Antibody mutations against a plasmid stabilization system protein

The target is a plasmid stabilization system protein from Alphaproteobacteria, or possibly one domain of it. Its site combines helices, strands and loops, and the binder is an antibody Fv.

Target sequence: MTRPWRLTRQAEESLTEIALWTYETFGPAQAEAYEAELLDCCERIAAGEAVTQGCDVLVPGAEGLRFARAGGHHVVFVEREGAVVVVDVVHQRMDLARRVRELGH

Starting design: VH: QVQLVQSGAEVKKPGASVKVSCKGSGYTFTGYGIHWVRQAPGQRLEWIGEIYPKTGKAYYNQKFKGRVTLTVDISASTAYMELSSLRSEDTAVYYCARNESPRPGDDGIGVWGQGTLVTVSS VL: DVVMTQSPLSLPVTPGEPASISCRSSQSLLTGKGTSFLNWYLQKPGQSPQLLIYGASNRFSGVPDRFSGSGSGTDFTLKISRVEAEDVGVYYCMQDFAYPDTFGQGTKVEIK

Backbone model:
């Protein structure tokens, strides 16, 4: 049974930017496939089927925040009241530790 | 065949800038990111940054903040790396290299240029 | 930054014998699907690096099958089943999981 999950406003904005960039760079077929890959990762997280790590391995004191790598991005999430909340989707070339610090404040 | 051909060796004085070119051939230049990596004498390889030619979006190692600029000229199928305020510690071989994924995410950096020696001496 | 640590740093070999190189990362490199973003390169004397293995265990196009990669998460191994004279050079592991990309110290393989 898959837990409910949702995106924050920041995560929705990040996914929109990723879809536009992927479309612009690689075309519509790749953008559609890649968005499906990222959303599938979110579903796998909620189902307990994804390999995830605690963000505390990157930033001491970031207990509660977790991430999983999908394609060229890190899906950052928290677990609250039996649900999964995806708080950001961060490009592999961005400083994930810095972004996690920003999310924790 | 897929090739990356770099500009020739450079000798510079401290405080100067250097601009290394990297011309791609044998593939769709705009379809792949270009990495820049350096290797100082006797040291490990060091990632400088990456640029996506189609959009011009560049990502930089914070270590080089403010001193490195990555650009492309799509019409010439050429990427450039400019390093400013040179120091003797910047003496190294500079490589360009192409990622192998025509999508977000890497399957490794597969194709490398021949390298460009930059020597910084007074 | 993710620290990549190689062992040994120097590896003298006799042609025809196996060789094994270890690489350890300071952080897990596992993706959500259980693969690992760990790559192996060979830099032959006087040449630029060449990709051998990506994703911990996938041989890059044209790489002989005597090269194999294994390991997951934080511990990785490159094996050469029978070393040939052309295999001399410096081997690097590299992670492309987390910013910035980082390389190991290198393992110099040479004929003794």
């Amino acid at each position: 049974m898959t837990r409910p999950w949702r995106l924050t406003r920041q995560a929705e904005e990040s996914l929109t930017e990723i879809a536009l960039w992927t479309y612009e760079t690689f075309g519509p077929a790749q953008a559609e496939a890649y968005e499906a890959e990222l959303l599938d990762c979110c579903e796998r997280i909620a189902a307990g089927e994804a390999v995830t790590q605690g963000c505390d391995v990157l930033v001491p004191g970031a207990e509660g925040l977790r991430f999983a790598r999908a394609g060229g991005h890190h899906v950052v999430f928290v677990e609250r009241e039996g649900a999964v909340v995806v708080v950001d989707v961060v490009h592999q070339r961005m400083d994930l530790a810095r972004r996690v610090r920003e999310l924790g404040h | 065949q897929v090739q990356l051909v770099q500009s020739g060796a450079e000798v510079k004085k401290p405080g100067a800038s250097v601009k290394v070119s990297c011309k791609g051939s044998g593939y769709t230049f705009t379809g792949y990111g270009i990495h820049w990596v350096r290797q100082a004498p006797g040291q490990r390889l060091e990632w400088i940054g990456e640029i996506y030619p189609k959009t011009g979006k560049a990502y930089y190692n914070q270590k080089f903040k403010g001193r490195v600029t990555l650009t492309v000229d799509i019409s010439a199928s050429t990427a450039y790396m400019e390093l400013s305020s040179l120091r003797s510690e910047d003496t190294a071989v500079y490589y360009c290299a192409r990622n192998e994924s025509p999508r977000p995410g890497d399957d490794g950096i597969g194709v490398w240029g021949q390298g460009t020696l930059v020597t910084v001496s007074s | 930054d993710v620290v990549m640590t190689q062992s040994p740093l120097s590896l003298p070999v006799t042609p025809g014998e196996p060789a094994s190189i270890s690489c350890r990362s300071s952080q897990s490199l596992l993706t959500g699907k259980g693969t690992s973003f760990l790559n192996w390169y060979l830099q032959k004397p006087g040449q630029s690096p060449q990709l051998l293995i990506y994703g911990a265990s996938n041989r890059f196009s044209g790489v002989p099958d005597r090269f194999s990669g294994s390991g997951s998460g934080t511990d990785f191994t490159l094996k050469i089943s029978r070393v040939e004279a052309e295999d001399v050079g410096v081997y690097y592991c590299m992670q492309d999981f987390a910013y910035p990309d980082t390389f190991g110290q290198g393992t110099k393989v040479e004929i003794k």

All structures and binding effects here are computed, and would need experiments to confirm them. Numbering runs sequentially along each chain; binder residues are marked heavy or light.

At the start, heavy CDR-H2 and CDR-H3 cover the helical surface around target Trp21, the light chain meets target Arg69, and acidic residues from both chains surround target Arg93. Each mutant is compared with the working design, the best so far.

Do heavy Tyr52Leu, heavy Gly105His and light Tyr99Trp impair binding? Yes, predicted binding is greatly impaired. In the working design, heavy Tyr52 rests on target Trp21, heavy Gly105 grazes target Gly71, Gly72 and Gln92, and light Tyr99 lies along target Arg93, Met94 and Asp95. The mutant has no reliable pose. Added bulk may crowd the target's loops, but no single mutation can be blamed.

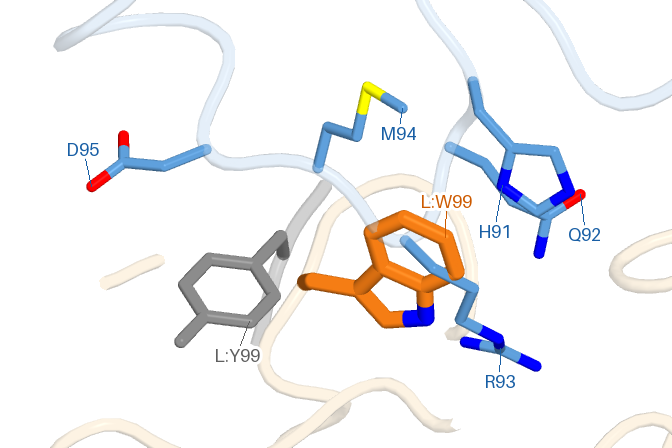
Light Tyr99Trp is overlaid on the earlier pose near target Arg93, Met94 and Asp95, with the old side chain gray, the new orange and target residues blue. These views use one predicted model apiece and draw its polar contacts as dashes; the discussion ignores those that don't recur across predictions.

Does light Gly32Ser enhance binding? Yes, it enhances predicted binding and enters the working design. This CDR-L1 glycine makes backbone hydrogen bonds with target Val51 and Arg69. Serine keeps them, bonds to target Arg44 through both backbone and side chain, and offers its hydroxyl to the Arg69 backbone. Light Lys33 also settles against target Arg44. The richer network probably explains the gain.

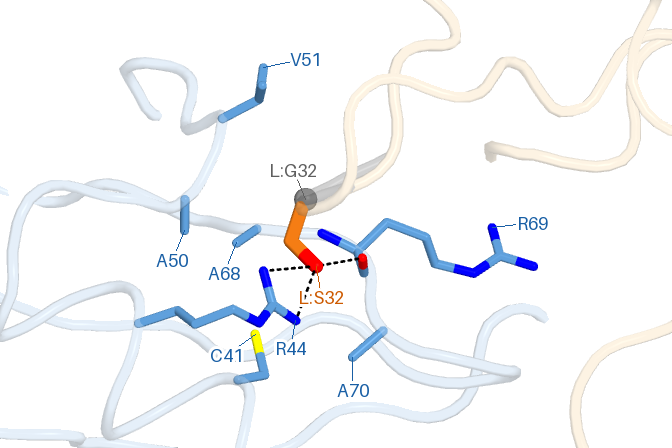
Light Gly32Ser is shown with target Arg44, Val51 and Arg69.

What is the verdict on heavy Tyr59Glu, heavy Arg103Ser and light Tyr99His? They are predicted to be strongly detrimental. Both tyrosines lie against the target loop carrying Arg93 and Met94, while heavy Arg103 forms a salt bridge with target Glu37. No dependable complex emerges, perhaps because serine cannot keep that bridge and glutamate lacks an aromatic face.

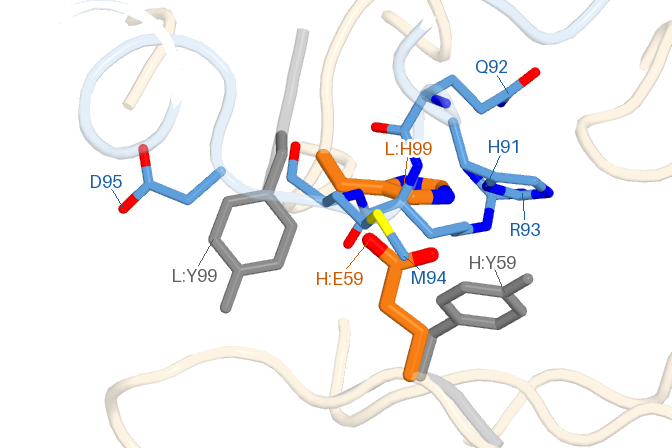
Light Tyr99His and heavy Tyr59Glu are overlaid on the earlier pose beside target His91 through Asp95.

Light Gly34Leu: keep, cut, or indifferent? Cut; computed binding worsens sharply. This CDR-L1 glycine only brushes target Val51, yet the mutant cannot be placed with confidence. The loop may need glycine's small size or backbone freedom.

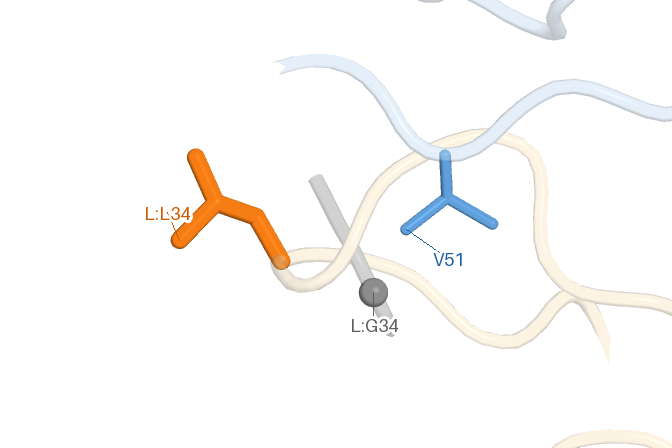
Light Gly34Leu is overlaid on the earlier pose beside target Val51.

What do heavy Pro104Gly, light Leu30Lys and light Asp101Pro do to affinity? They greatly lower predicted affinity. Heavy Pro104 nestles among target Trp21, Thr22, Phe26 and Tyr34, light Leu30 touches target Val51, and light Asp101 pairs with target Arg93. The mutant's pose is uncertain, plausibly because it gives up nonpolar packing and a salt bridge together.

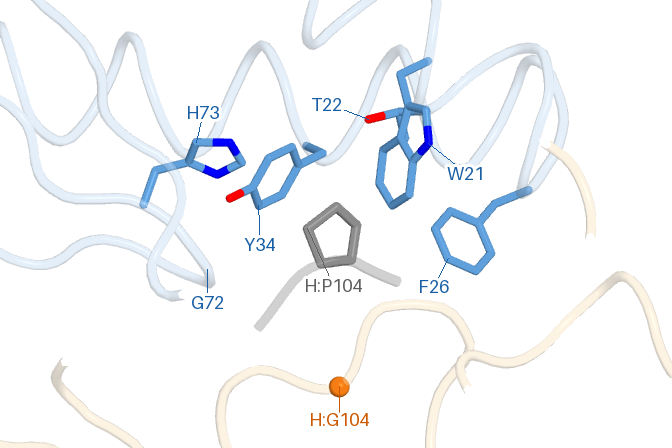
Heavy Pro104Gly is overlaid on the earlier pose among target Trp21, Thr22, Phe26 and Tyr34.

Do heavy Lys54Arg, Thr55Val and Asp106Gly weaken or strengthen the grip? They weaken the modelled grip severely. Heavy Lys54 leans on target Thr25, heavy Thr55 on target Glu24 and Thr25, and heavy Asp106 forms a salt bridge with target Arg93. No convincing pose remains. Losing the acid is a likely cause, though the mutations are not separated here.

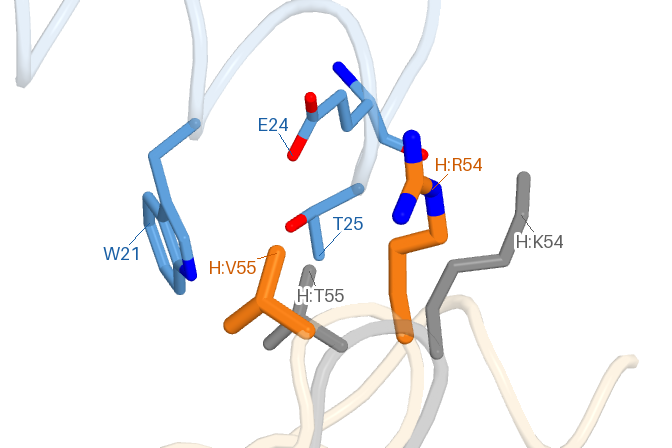
Heavy Lys54Arg and Thr55Val are overlaid on the earlier pose near target Trp21, Glu24 and Thr25.

Does light Ala98Leu impair binding? Yes, predicted binding is badly impaired. This CDR-L3 alanine makes only glancing contact with target Arg69 and Gln92, and the mutant has no trustworthy pose. With its present neighbours, the larger side chain may lack room.

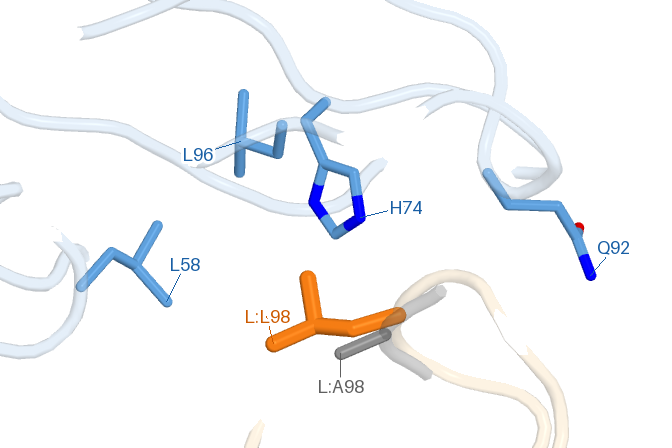
Light Ala98Leu is overlaid on the earlier pose near target Leu58, His74, Gln92 and Leu96.

Does heavy Asp106Thr enhance binding? No, it greatly reduces computed binding. The CDR-H3 aspartate pairs with target Arg93, whereas threonine carries no charge. This mutation alone leaves the pose unresolved, suggesting that the salt bridge is an anchor.

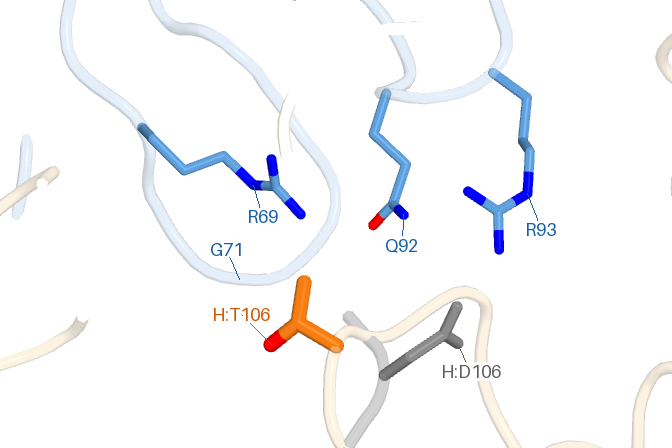
Heavy Asp106Thr is overlaid on the earlier pose near target Arg69, Gln92 and Arg93.

What is the verdict on heavy Thr55Ile? It is strongly detrimental in the prediction. Threonine in CDR-H2 contacts target Glu24 and Thr25; isoleucine contacts target Trp21 and Glu24, while light Tyr99 loses touch with target Asp95. These modest shifts do not readily explain so large a loss.

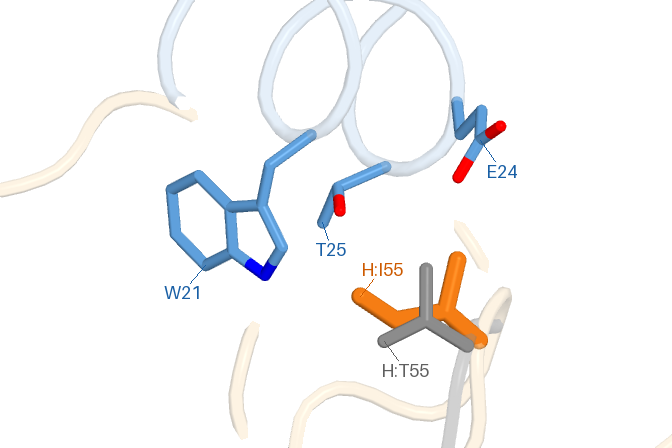
Heavy Thr55Ile is shown with target Trp21, Glu24 and Thr25.

Heavy Asn99Phe, heavy Asp106Gln and light Ser32Asp: keep, cut, or indifferent? Cut; predicted binding is far worse. Heavy Asn99 has no steady target contact, but heavy Asp106 pairs with target Arg93, and light Ser32 bonds to target Arg44, Val51 and Arg69. The mutant finds no secure placement, possibly because it loses both the salt bridge and the serine hydroxyl.

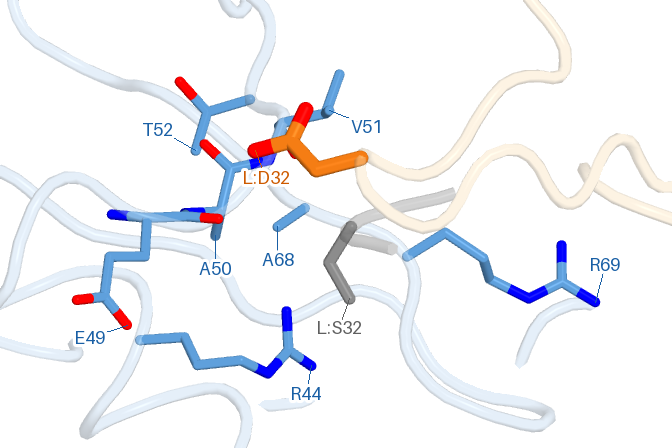
Light Ser32Asp is overlaid on the earlier pose near target Arg44, Val51 and Arg69.

What do heavy Thr55Ile, heavy Tyr59Asn and light Thr31Ser do to affinity? They lower the expected affinity steeply. The original residues touch target Glu24 and Thr25, target His91, Arg93 and Met94, and target Arg69, respectively. The new contacts are uncertain. The isoleucine already fares poorly alone, so this says little about its companions.

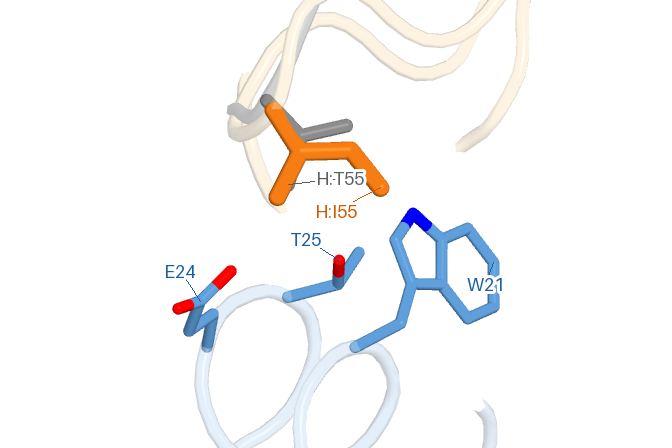
Heavy Thr55Ile is overlaid on the earlier pose near target Trp21, Glu24 and Thr25.

Do heavy Arg103Lys, heavy Asp106Glu and light Thr31Tyr weaken or strengthen the grip? They greatly weaken the predicted grip. The charges facing target Glu37 and Arg93 are preserved, yet no reliable pose results. Those salt bridges may depend on exact reach, or tyrosine may be too large where light Thr31 meets target Arg69.

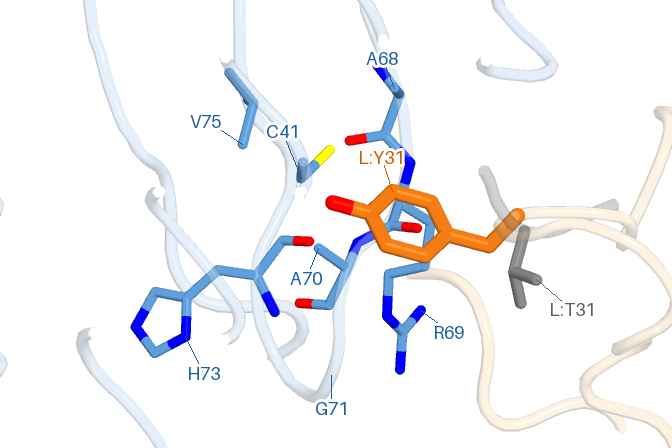
Light Thr31Tyr is overlaid on the earlier pose near target Cys41, Arg69 and Ala70.

Do heavy Thr55Pro, light Ala98Leu and light Tyr99Ser impair binding? No, they improve predicted binding, and all three join the working design. Heavy Pro55 rests on target Trp21 instead of Glu24 and Thr25, and heavy Lys54 trades packing against target Thr25 for a backbone hydrogen bond. Light Leu98 reaches target Leu58 and Leu96, a nonpolar patch that alanine misses. Light Ser99 gives up tyrosine's contacts with target Met94 and Asp95, but stays against Arg93 and bonds to its backbone.

Since light Ala98Leu alone fares badly, its effect depends on context. Shrinking the neighbouring tyrosine may make room for it, although no mutant isolates that pairing.

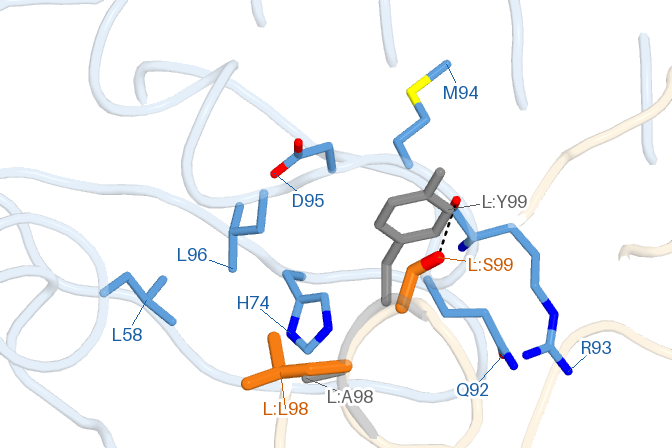
Light Tyr99Ser and Ala98Leu are shown with target Leu58, Arg93 and Leu96.

Does heavy Lys54Leu enhance binding? No, it sharply reduces modelled binding. Lysine's backbone hydrogen bond to target Thr25 disappears, and leucine merely skims target Thr16 and Leu20. Light Ser28, Phe97 and Leu98 also lose contact with target Gln53, His74 and Leu58, respectively, suggesting a disturbance across the interface.

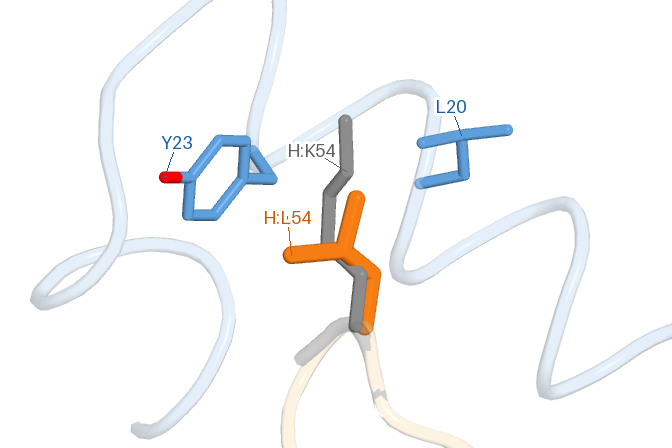
Heavy Lys54Leu is shown near target Leu20 and Tyr23, with the old binder overlaid on the new pose.

What is the verdict on light Phe37Asp? It is predicted to be beneficial, and it enters the working design. The CDR-L1 phenylalanine lies against target Arg69, whereas aspartate forms a salt bridge with it. Light Asp96 also gains a backbone hydrogen bond to target Gln92. A complementary charge seems to suit this arginine better than a ring does here.

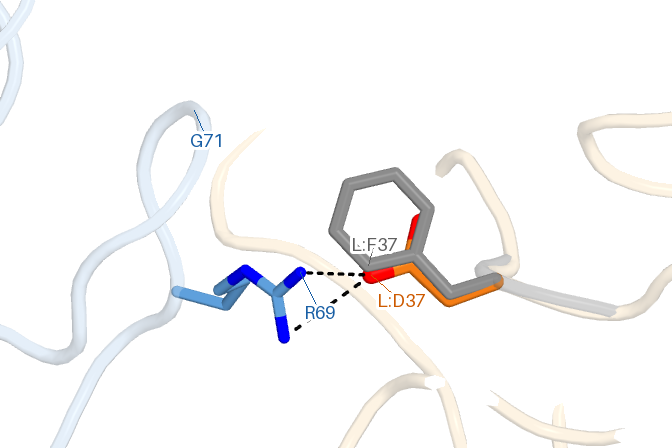
Light Phe37Asp is shown with target Arg69 and Gly71.

Heavy Tyr59Met, heavy Pro104Asn and light Asp101Tyr: keep, cut, or indifferent? Cut; computed binding worsens greatly. The original residues hold the target's Arg93 loop and the aromatic cluster around Trp21. The mutant sits differently, with heavy Met59 on target Glu12, heavy Asn104 on target Glu13, and light Tyr101 against target Arg9 and bonded to Glu12. Losing anchors in both regions may explain the move.

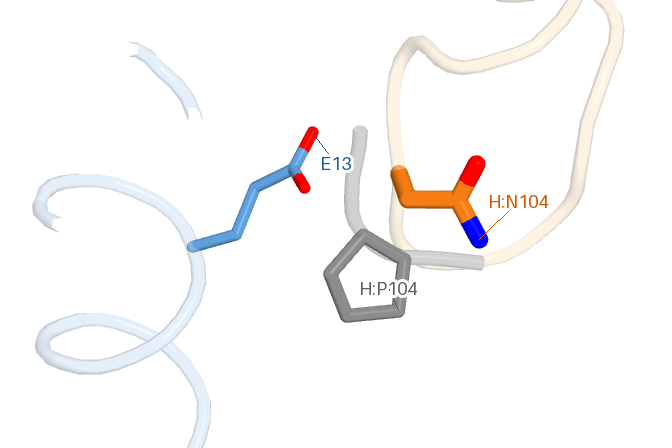
Heavy Pro104Asn is shown near target Glu13, with the old binder overlaid on the new pose.

The best design overall carries heavy Thr55Pro and light Gly32Ser, Phe37Asp, Ala98Leu and Tyr99Ser. It is predicted to bind far better than the start, with a confidently modelled interface.

Final design: VH: QVQLVQSGAEVKKPGASVKVSCKGSGYTFTGYGIHWVRQAPGQRLEWIGEIYPKPGKAYYNQKFKGRVTLTVDISASTAYMELSSLRSEDTAVYYCARNESPRPGDDGIGVWGQGTLVTVSS VL: DVVMTQSPLSLPVTPGEPASISCRSSQSLLTSKGTSDLNWYLQKPGQSPQLLIYGASNRFSGVPDRFSGSGSGTDFTLKISRVEAEDVGVYYCMQDFLSPDTFGQGTKVEIK

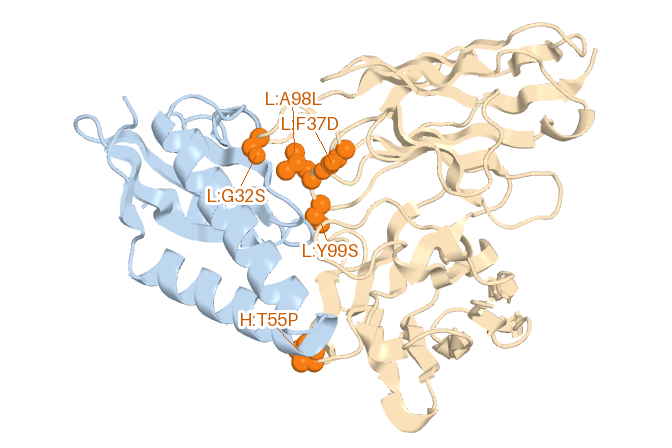
The whole final complex shows the target in pale blue, the binder in pale orange, and side chains that differ from the start as orange spheres.

The predictions favor acidic partners for target Arg93 and Arg69. Heavy Glu50, heavy Asp106 and light Asp101 pair with Arg93, flanked by aromatic heavy Trp47 and Tyr59. Light Asp37 pairs with Arg69, supported by light Thr31, Phe97 and the Asp96 backbone. Nearby, a small hydroxyl at light 32 suits target Arg44.

On the helical surface, they favor heavy Pro104 in the target's aromatic cluster, heavy Tyr52 against target Trp21, heavy Arg103 opposite target Glu37, and heavy Lys54 beside target Thr25. Nonpolar light Leu98 is favored as part of a set with small, polar light Ser99 and heavy Pro55.

They disfavor replacing heavy Asp106, placing leucine at light 34 or heavy 54, placing isoleucine at heavy 55, and introducing light Leu98 alone. Preferences at positions changed only in groups, or never changed, are less certain.